Design review of a minibinder against shikimate kinase

Target, shikimate kinase from Gammaproteobacteria: MRIFLVGMMGSGKSTVGKKLAESLLVDFYDLDKIIEAKLKKNIKDIFEEDGEGFFRDIENKFLIDFQNKTKFVLATGGGIITNEGSRNFLSKERTYFLDGSEEILYERSTRRREFRPLMKDMDIKGFSQLLKKRRQYYIESSIATIDIDKKNIDEVVDWIKNNEKNHF

Starting binder: DDDDDDDDDDEEVDEAALKFLYELFKNFLIQYVKNDSSDDKEDRREAVRRAMNKGANYVRAAQEGRVDFAFVLKQLAKMILELRQ

Backbone model:
Amino acid sequence: MRIFLVGMMGSGKSTVGKKLAESLLVDFYDLDKIIEAKLKKNIKDIFEEDGEGFFRDIENKFLIDFQNKTKFVLATGGGIITNEGSRNFLSKERTYFLDGSEEILYERSTRRREFRPLMKDMDIKGFSQLLKKRRQYYIESSIATIDIDKKNIDEVVDWIKNNEKNHF
Amino acid sequence: DDDDDDDDDDEEVDEAALKFLYELFKNFLIQYVKNDSSDDKEDRREAVRRAMNKGANYVRAAQEGRVDFAFVLKQLAKMILELRQ
């Protein structure tokens, strides 16, 4: 069992992922934290010092390493789907998209703006354009889309668990 | 129709066209599984399960106004081409 979570910043991927993994009795991983631990730099510094292109390449390589693991839930970074190789990998896995309205996502993402390089100088209009651009890629890469406006964290977890119980 | 004069989210995507497109896609997947070689039958079943899940996700996303008909058409066609390889 391998489950991948995608969605914009503010979608709750890590919180949902941790609770889902606990409920399924599998490991939880957060890809951004793995990258930060390995490089001994936070994501903001990687963007500033090495550039976004470098980060997307490393993100892709760390993501693909998961093809050799089983029994986990992986929360991915909000921009993981911008790399075509990462999109292709996720599209072949059990990837769930946590989607919500731009208002809810923007509000949640601004609480920790300094840790999200792309949010540094972004207003709601720029956020909306980024969401519109990314939403097609999230949907393309996923087997299901879950509306976080309508479901709290436990309901999202339960929905995914029930979907995973369906045969095959 | 009242508050939503059909424009701002007339993604009232043509439901009949979307349904027809999805039925064609499902029929392709059924034939893809039936074109069985006993050596790769489980691989075909897994590929079909994935394609079914993704196809349903795309159709639902269009019904909910997250993507348009052209997106669904493109993605379903892409999956068919990938399966034919």

The site on the target centres on S142, I143, A144 and T145, where a loop runs into a strand. Around them lie a helix bearing R135, Q136, I139 and E140, the acidic strand residues D99 and D147, the stretch from S91 to R94, and the C-terminal H167 and F168. The 85-residue binder meets this surface with helix 3, helix 4 and the loop between them. Below, residues numbered up to 85 are the binder's, and higher numbers are the target's.

Every structure and every shift in binding described here is a model's prediction for that variant, with nothing measured.

1. The first round makes the change N57L in helix 3. The binder's N57 hydrogen bonds to the backbones and side chains of target S142 and T145 and rests against I143 and A144. Predicted affinity decreases sharply. The variant cannot be placed on the target with confidence. Leucine is close to asparagine in size but has no amide, so the loss of those hydrogen bonds is the likely cause. The starting design remains the baseline, the best design so far.

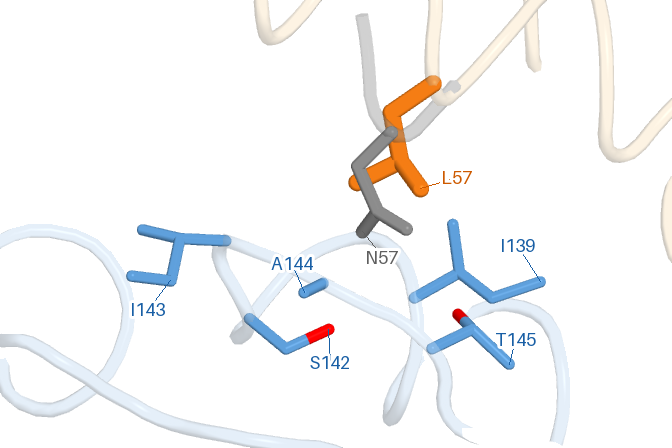
N57L beside target I139 and S142 to T145, with the old side chain in gray, the new one in orange and target residues in blue. Each close-up shows one of several predicted models, with close polar atoms joined by dashes; the text follows the consensus of the predictions, so the two can differ.

2. A61Y/Q75R alters A61 in helix 3, which touches target I139, and Q75 in helix 4, which lies against target E140. The pair underperforms badly in silico and is dropped. No reliable binding mode emerges. A tyrosine may be too bulky for the space alanine fills, but neither change is tried alone, so the cause stays open.

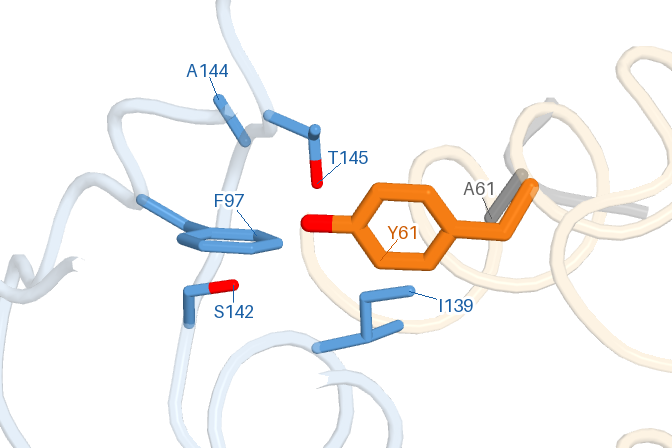
A61Y, overlaid on the baseline's pose, with target F97, I139, S142, A144 and T145.

3. R49K/R66Y replaces two binder arginines. R49 in helix 3 leans on target F168. R66 in the loop forms salt bridges with target D99 and D147, contacts I139 and T145, and sits near the like charge of R135. Computed binding goes down steeply, and the baseline stands. The variant's position on the target is uncertain. Losing the positive charge beside the aspartates is a plausible reason, though this round cannot separate the two changes.

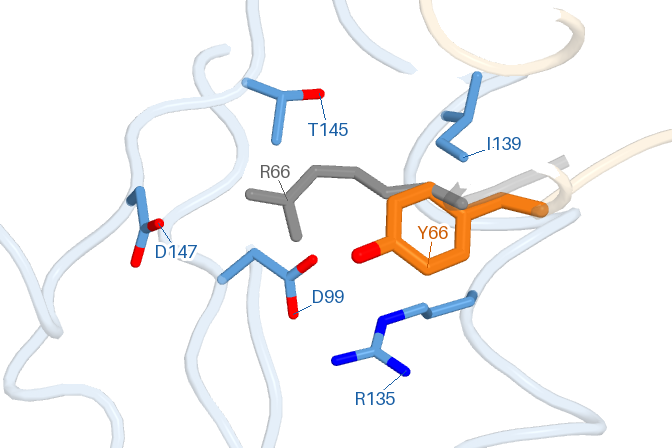
R66Y with target D99, R135, I139, T145 and D147.

4. N57S puts a smaller polar residue in place of the asparagine that bonds to target S142 and T145. The modelled interface deteriorates severely, leaving no dependable complex, and the change is discarded. Serine can form hydrogen bonds, but is probably too short to span the same partners. Together with round 1, this suggests that both the reach and the chemistry of the amide matter.

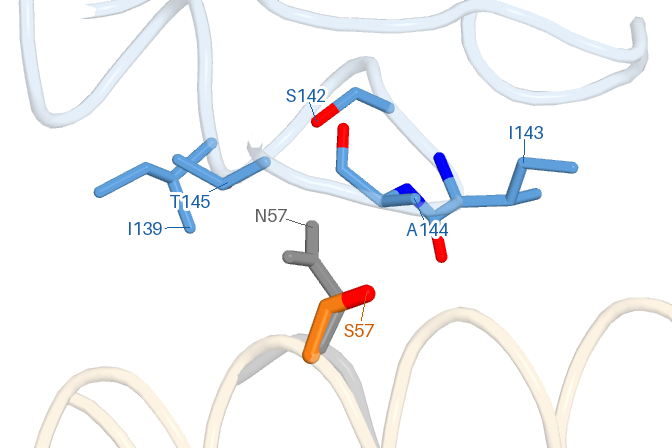
N57S, overlaid on the baseline's pose, with target I139 and S142 to T145.

5. N57F/R66W brings aromatic rings to the binder positions facing target S142 and T145 and target D99 and D147, respectively. There is a large decrease in predicted affinity, and neither change is kept. The model finds no convincing placement. Removing the N57 amide could account for this, given the earlier rounds, so little can be concluded about the tryptophan.

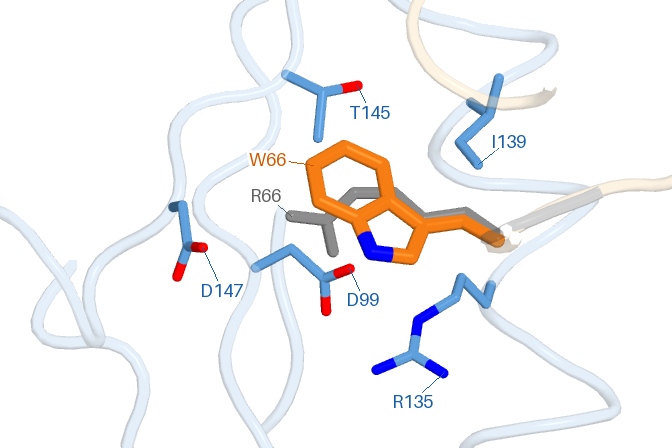
R66W, overlaid on the baseline's pose, with target D99, R135, I139, T145 and D147.

6. R49K now comes alone, shortening the helix 3 side chain that leans on target F168. Computed binding stays about level, and the baseline is unchanged. K49 makes no lasting contact with the target, so the F168 contact appears dispensable. By inference, R66Y is the main source of the loss in round 3.

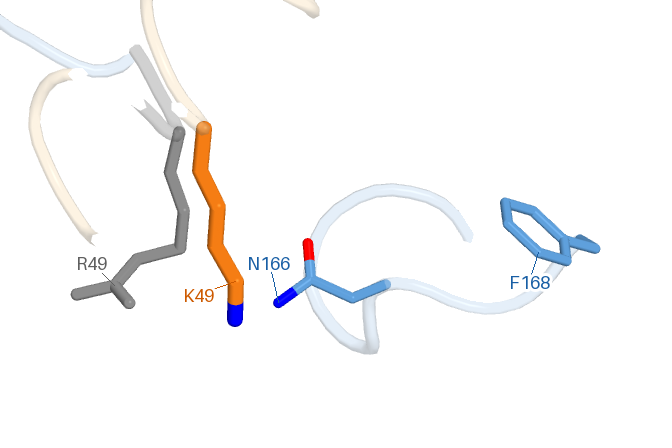
R49K with target N166 and F168.

7. R66K/F71Y changes the loop arginine that pairs with target D99 and D147, along with F71 in helix 4, which covers target Q136, I139 and E140. The variant performs much like the baseline in silico and is not adopted. K66 keeps the D99 salt bridge and touches R135, but loses D147. Y71 stays on Q136 and hydrogen bonds to E140, while neighbouring binder residues gain and lose bonds to the target backbone. A retained positive charge may be enough at position 66, or the two changes may offset each other.

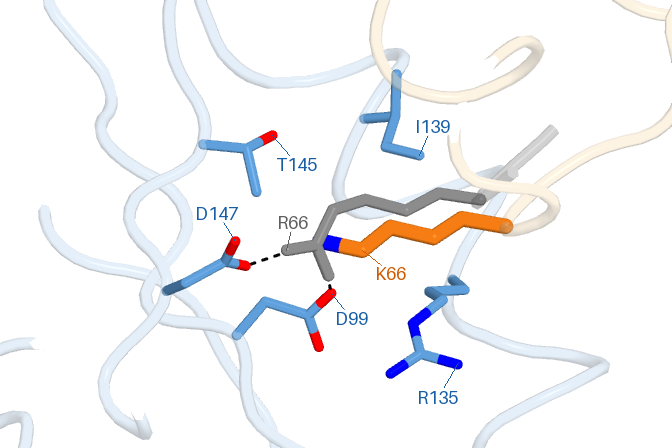
R66K with target D99, R135, I139, T145 and D147.

8. R50H changes a helix 3 arginine that lies along target K92 and hydrogen bonds to its backbone. Predicted affinity increases greatly, and this variant becomes the baseline. H50 bonds to the backbone of target S91 and sits against both K92 and I143, while binder R49 leaves F168. The compact ring probably fits here better than a long, flexible chain. Removing a positive charge next to K92 may also help.

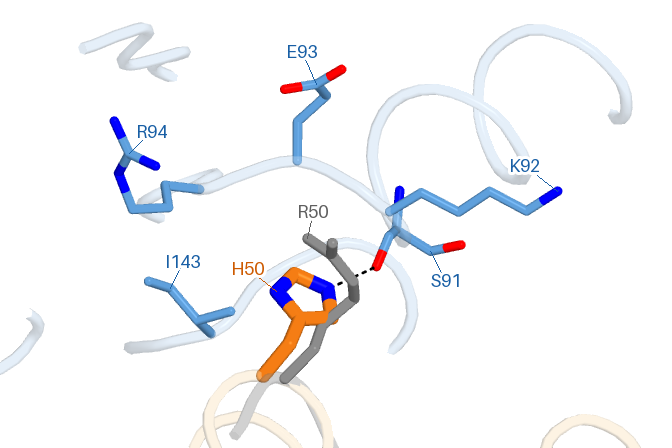
R50H with target S91, K92, E93, R94 and I143.

9. E46N/H50Y combines two changes in helix 3. E46 has no stable target contact, and H50 engages target S91, K92 and I143. The modelled interface deteriorates, so E46 and H50 stay. N46 also makes no steady contact, whereas Y50 bonds to the backbones of S91, K92 and E93 and keeps I143. Binder R49 regains F168, and K54 stops pressing against S91. The added contacts do not explain the decline. The larger ring may disturb its neighbours, but an effect of E46N cannot be excluded.

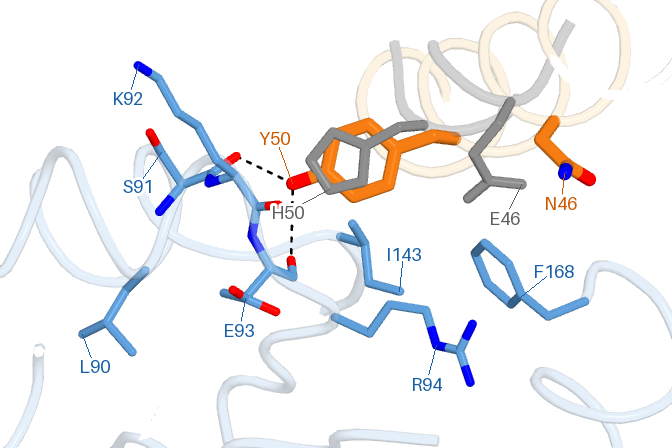
E46N/H50Y with target L90 to R94, I143 and F168.

10. E46K/K78R reverses the charge at binder position 46, which has no regular partner, and lengthens K78 in helix 4, which only grazes target N88 and E140 in this baseline. Predicted affinity hardly moves, and the pair is set aside. K46 finds no partner either, while R78 forms a salt bridge with E140. Such a bridge may gain little if water already solvates both charges well.

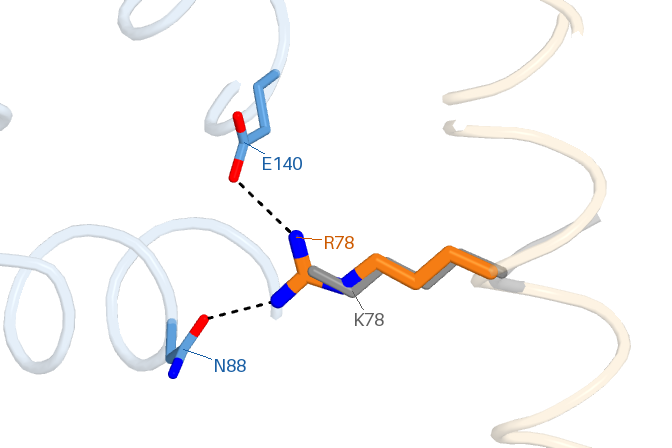
K78R with target N88 and E140.

11. R66H replaces the loop arginine that bridges target D99 and D147 and lies against R135, I139 and T145. Computed binding goes down, and the baseline keeps R66. H66 touches only R135. Histidine is shorter and mostly uncharged at neutral pH, so the lost salt bridges and packing probably account for the cost in this baseline.

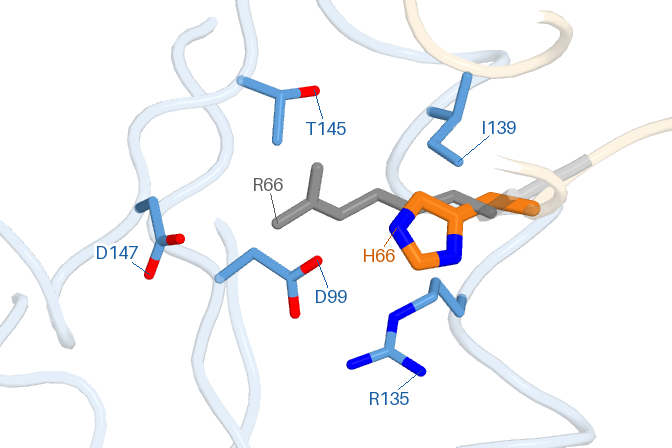
R66H with target D99, R135, I139, T145 and D147.

12. Q75M exchanges the helix 4 glutamine resting on target E140 for a nonpolar side chain of similar length. The modelled interface is about as good as before, and Q75 is retained. M75 rests on E140 too, which suggests that this contact does not depend on the amide.

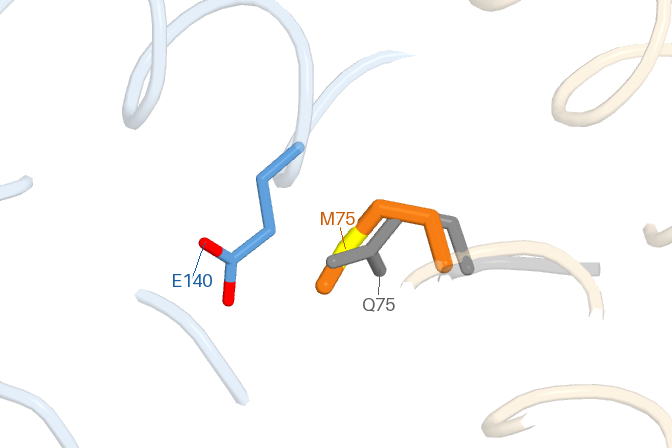
Q75M with target E140.

13. K54R alters a helix 3 lysine that hydrogen bonds to the backbone of target S91 and contacts S91 and I143. In silico the result is roughly a tie, so the baseline stands. R54 still touches S91 but gives up the hydrogen bond and I143. Those lysine contacts seem to contribute little, at least when another long, positive residue takes its place.

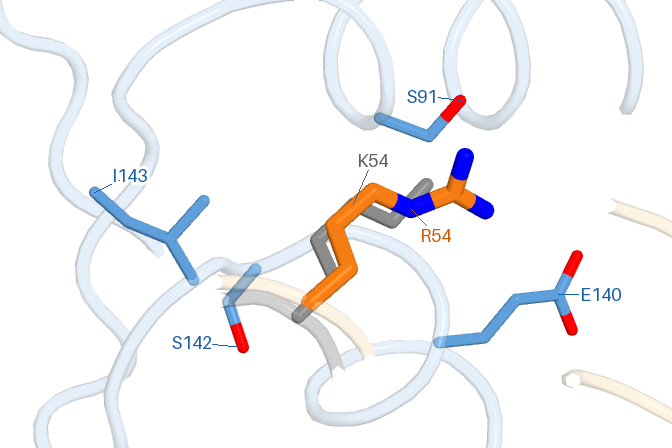
K54R with target S91, E140, S142 and I143.

14. N53L/A56R changes residues about a turn apart in helix 3. N53 touches target I143 and hydrogen bonds to H167, and A56 has no consistent target contact. The variant outperforms the baseline in silico, and both changes are carried forward with H50. L53 nestles against I143, H167 and F168, R56 now supplies a hydrogen bond to H167, and binder R49 returns to F168. Leucine plausibly suits this largely nonpolar patch while arginine takes over the polar role, but the gain can be assigned only to the pair.

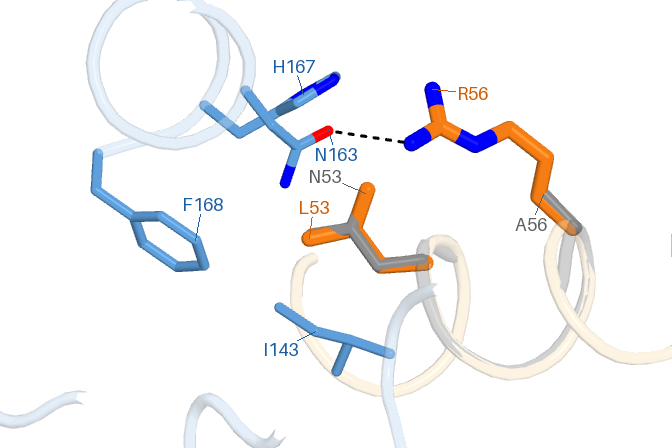
N53L/A56R with target I143, N163, H167 and F168.

15. Y58M replaces a helix 3 tyrosine that lies over target I139 and E140 and hydrogen bonds to the E140 backbone. Predicted affinity decreases, and Y58 is kept. M58 reaches only I139. On the binder, K54 shifts its backbone bond from S91 to E140, N57 loses a bond to I139, R66 leaves R135, and V67 picks up Q136 and I139. Tyrosine's ring and hydroxyl likely hold this region in a way methionine cannot.

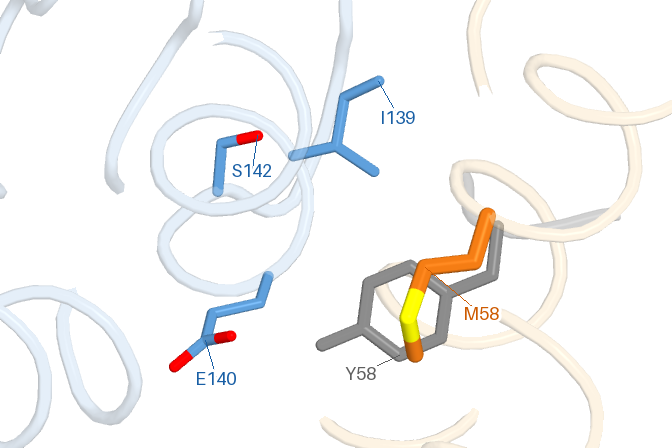
Y58M with target I139, E140 and S142.

16. D8Q removes a negative charge from binder helix 1, at a position with no sustained target contact. Computed binding is essentially unchanged, and the baseline remains. Q8 makes no steady contact either, as expected for a residue away from the site.

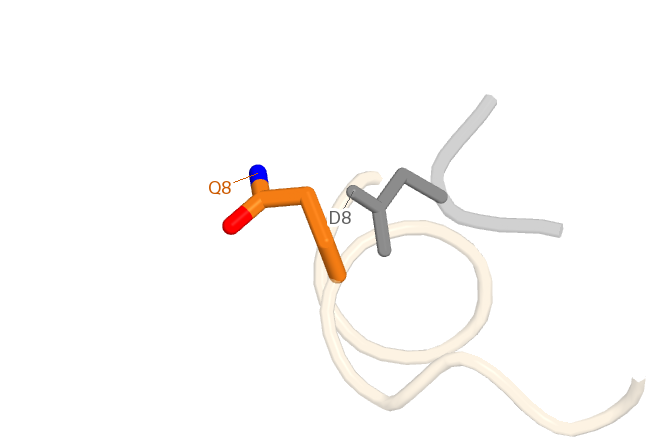
D8Q, with no target residue near enough to draw.

17. D8Q/R66H joins that remote change to a replacement of the loop arginine, which still pairs with target D99 and D147 and touches R135, I139 and T145. Predicted affinity holds about steady, and the variant is not taken forward. Q8 stays clear of the target, and H66 again touches only R135. Binder R49 loses F168, and H50 loses its bond to S91. The contacts do not explain the contrast with round 11. Perhaps L53 and R56 make the interface less reliant on R66, though D8Q could also play a part.

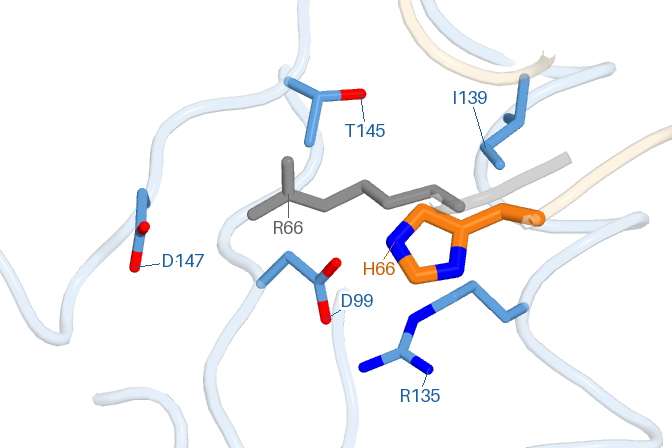
R66H with target D99, R135, I139, T145 and D147.

18. Q75L puts a branched nonpolar residue where the helix 4 glutamine meets target E140. The modelled interface neither improves nor deteriorates appreciably, so Q75 stays. L75 keeps the E140 contact. Binder V67 gains Q136 and I139, while N57 loses its bond to I139 and R66 draws away from R135 and I139. As in round 12, position 75 appears tolerant of an uncharged substitute.

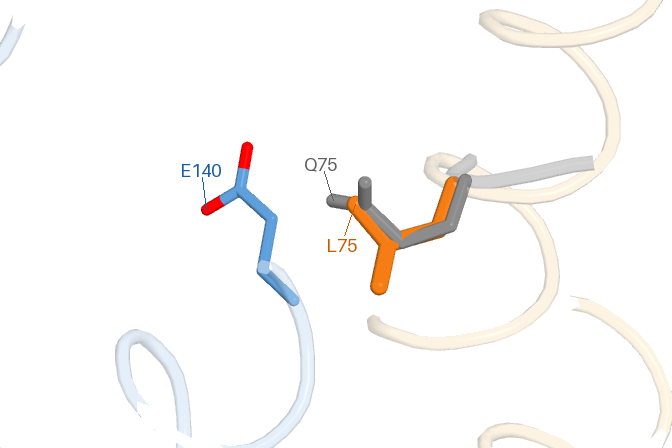
Q75L with target E140.

The best design overall is the round 14 variant, carrying R50H/N53L/A56R. It far outperforms the starting design in silico, and its interface is predicted with confidence.

Final binder: DDDDDDDDDDEEVDEAALKFLYELFKNFLIQYVKNDSSDDKEDRREAVRHAMLKGRNYVRAAQEGRVDFAFVLKQLAKMILELRQ

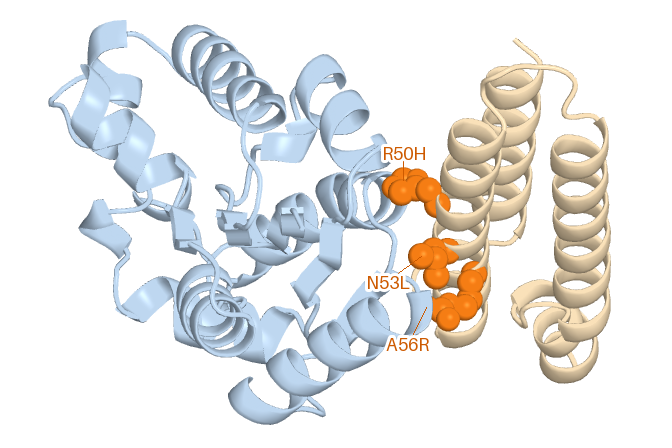
The whole final complex, with the target in pale blue, the binder in pale orange and the R50H/N53L/A56R side chains as orange spheres.

Against this target, the predictions favor an interface carried by binder helix 3. Position 57 calls for asparagine, whose amide bonds to target S142 and T145. Position 50 does best with histidine, a compact polar ring against target S91, K92 and I143. Position 58 prefers tyrosine to methionine over target I139 and E140. Leucine at 53 and arginine at 56 are favored together, facing target I143, H167 and F168. In the loop, arginine at 66 is the safest partner for target D99 and D147, although lysine is tolerated alongside F71Y, and histidine is tolerated with D8Q once L53 and R56 are present.

The predictions argue most strongly against replacing N57. They also disfavor the variants containing tyrosine or tryptophan at 66, A61Y/Q75R and E46N/H50Y, though that evidence comes from paired changes. Computed binding responds little to D8Q, R49K, K54R, E46K/K78R, or methionine or leucine at 75, so those choices leave some freedom, and an added hydrogen bond or salt bridge does not by itself signal higher predicted affinity.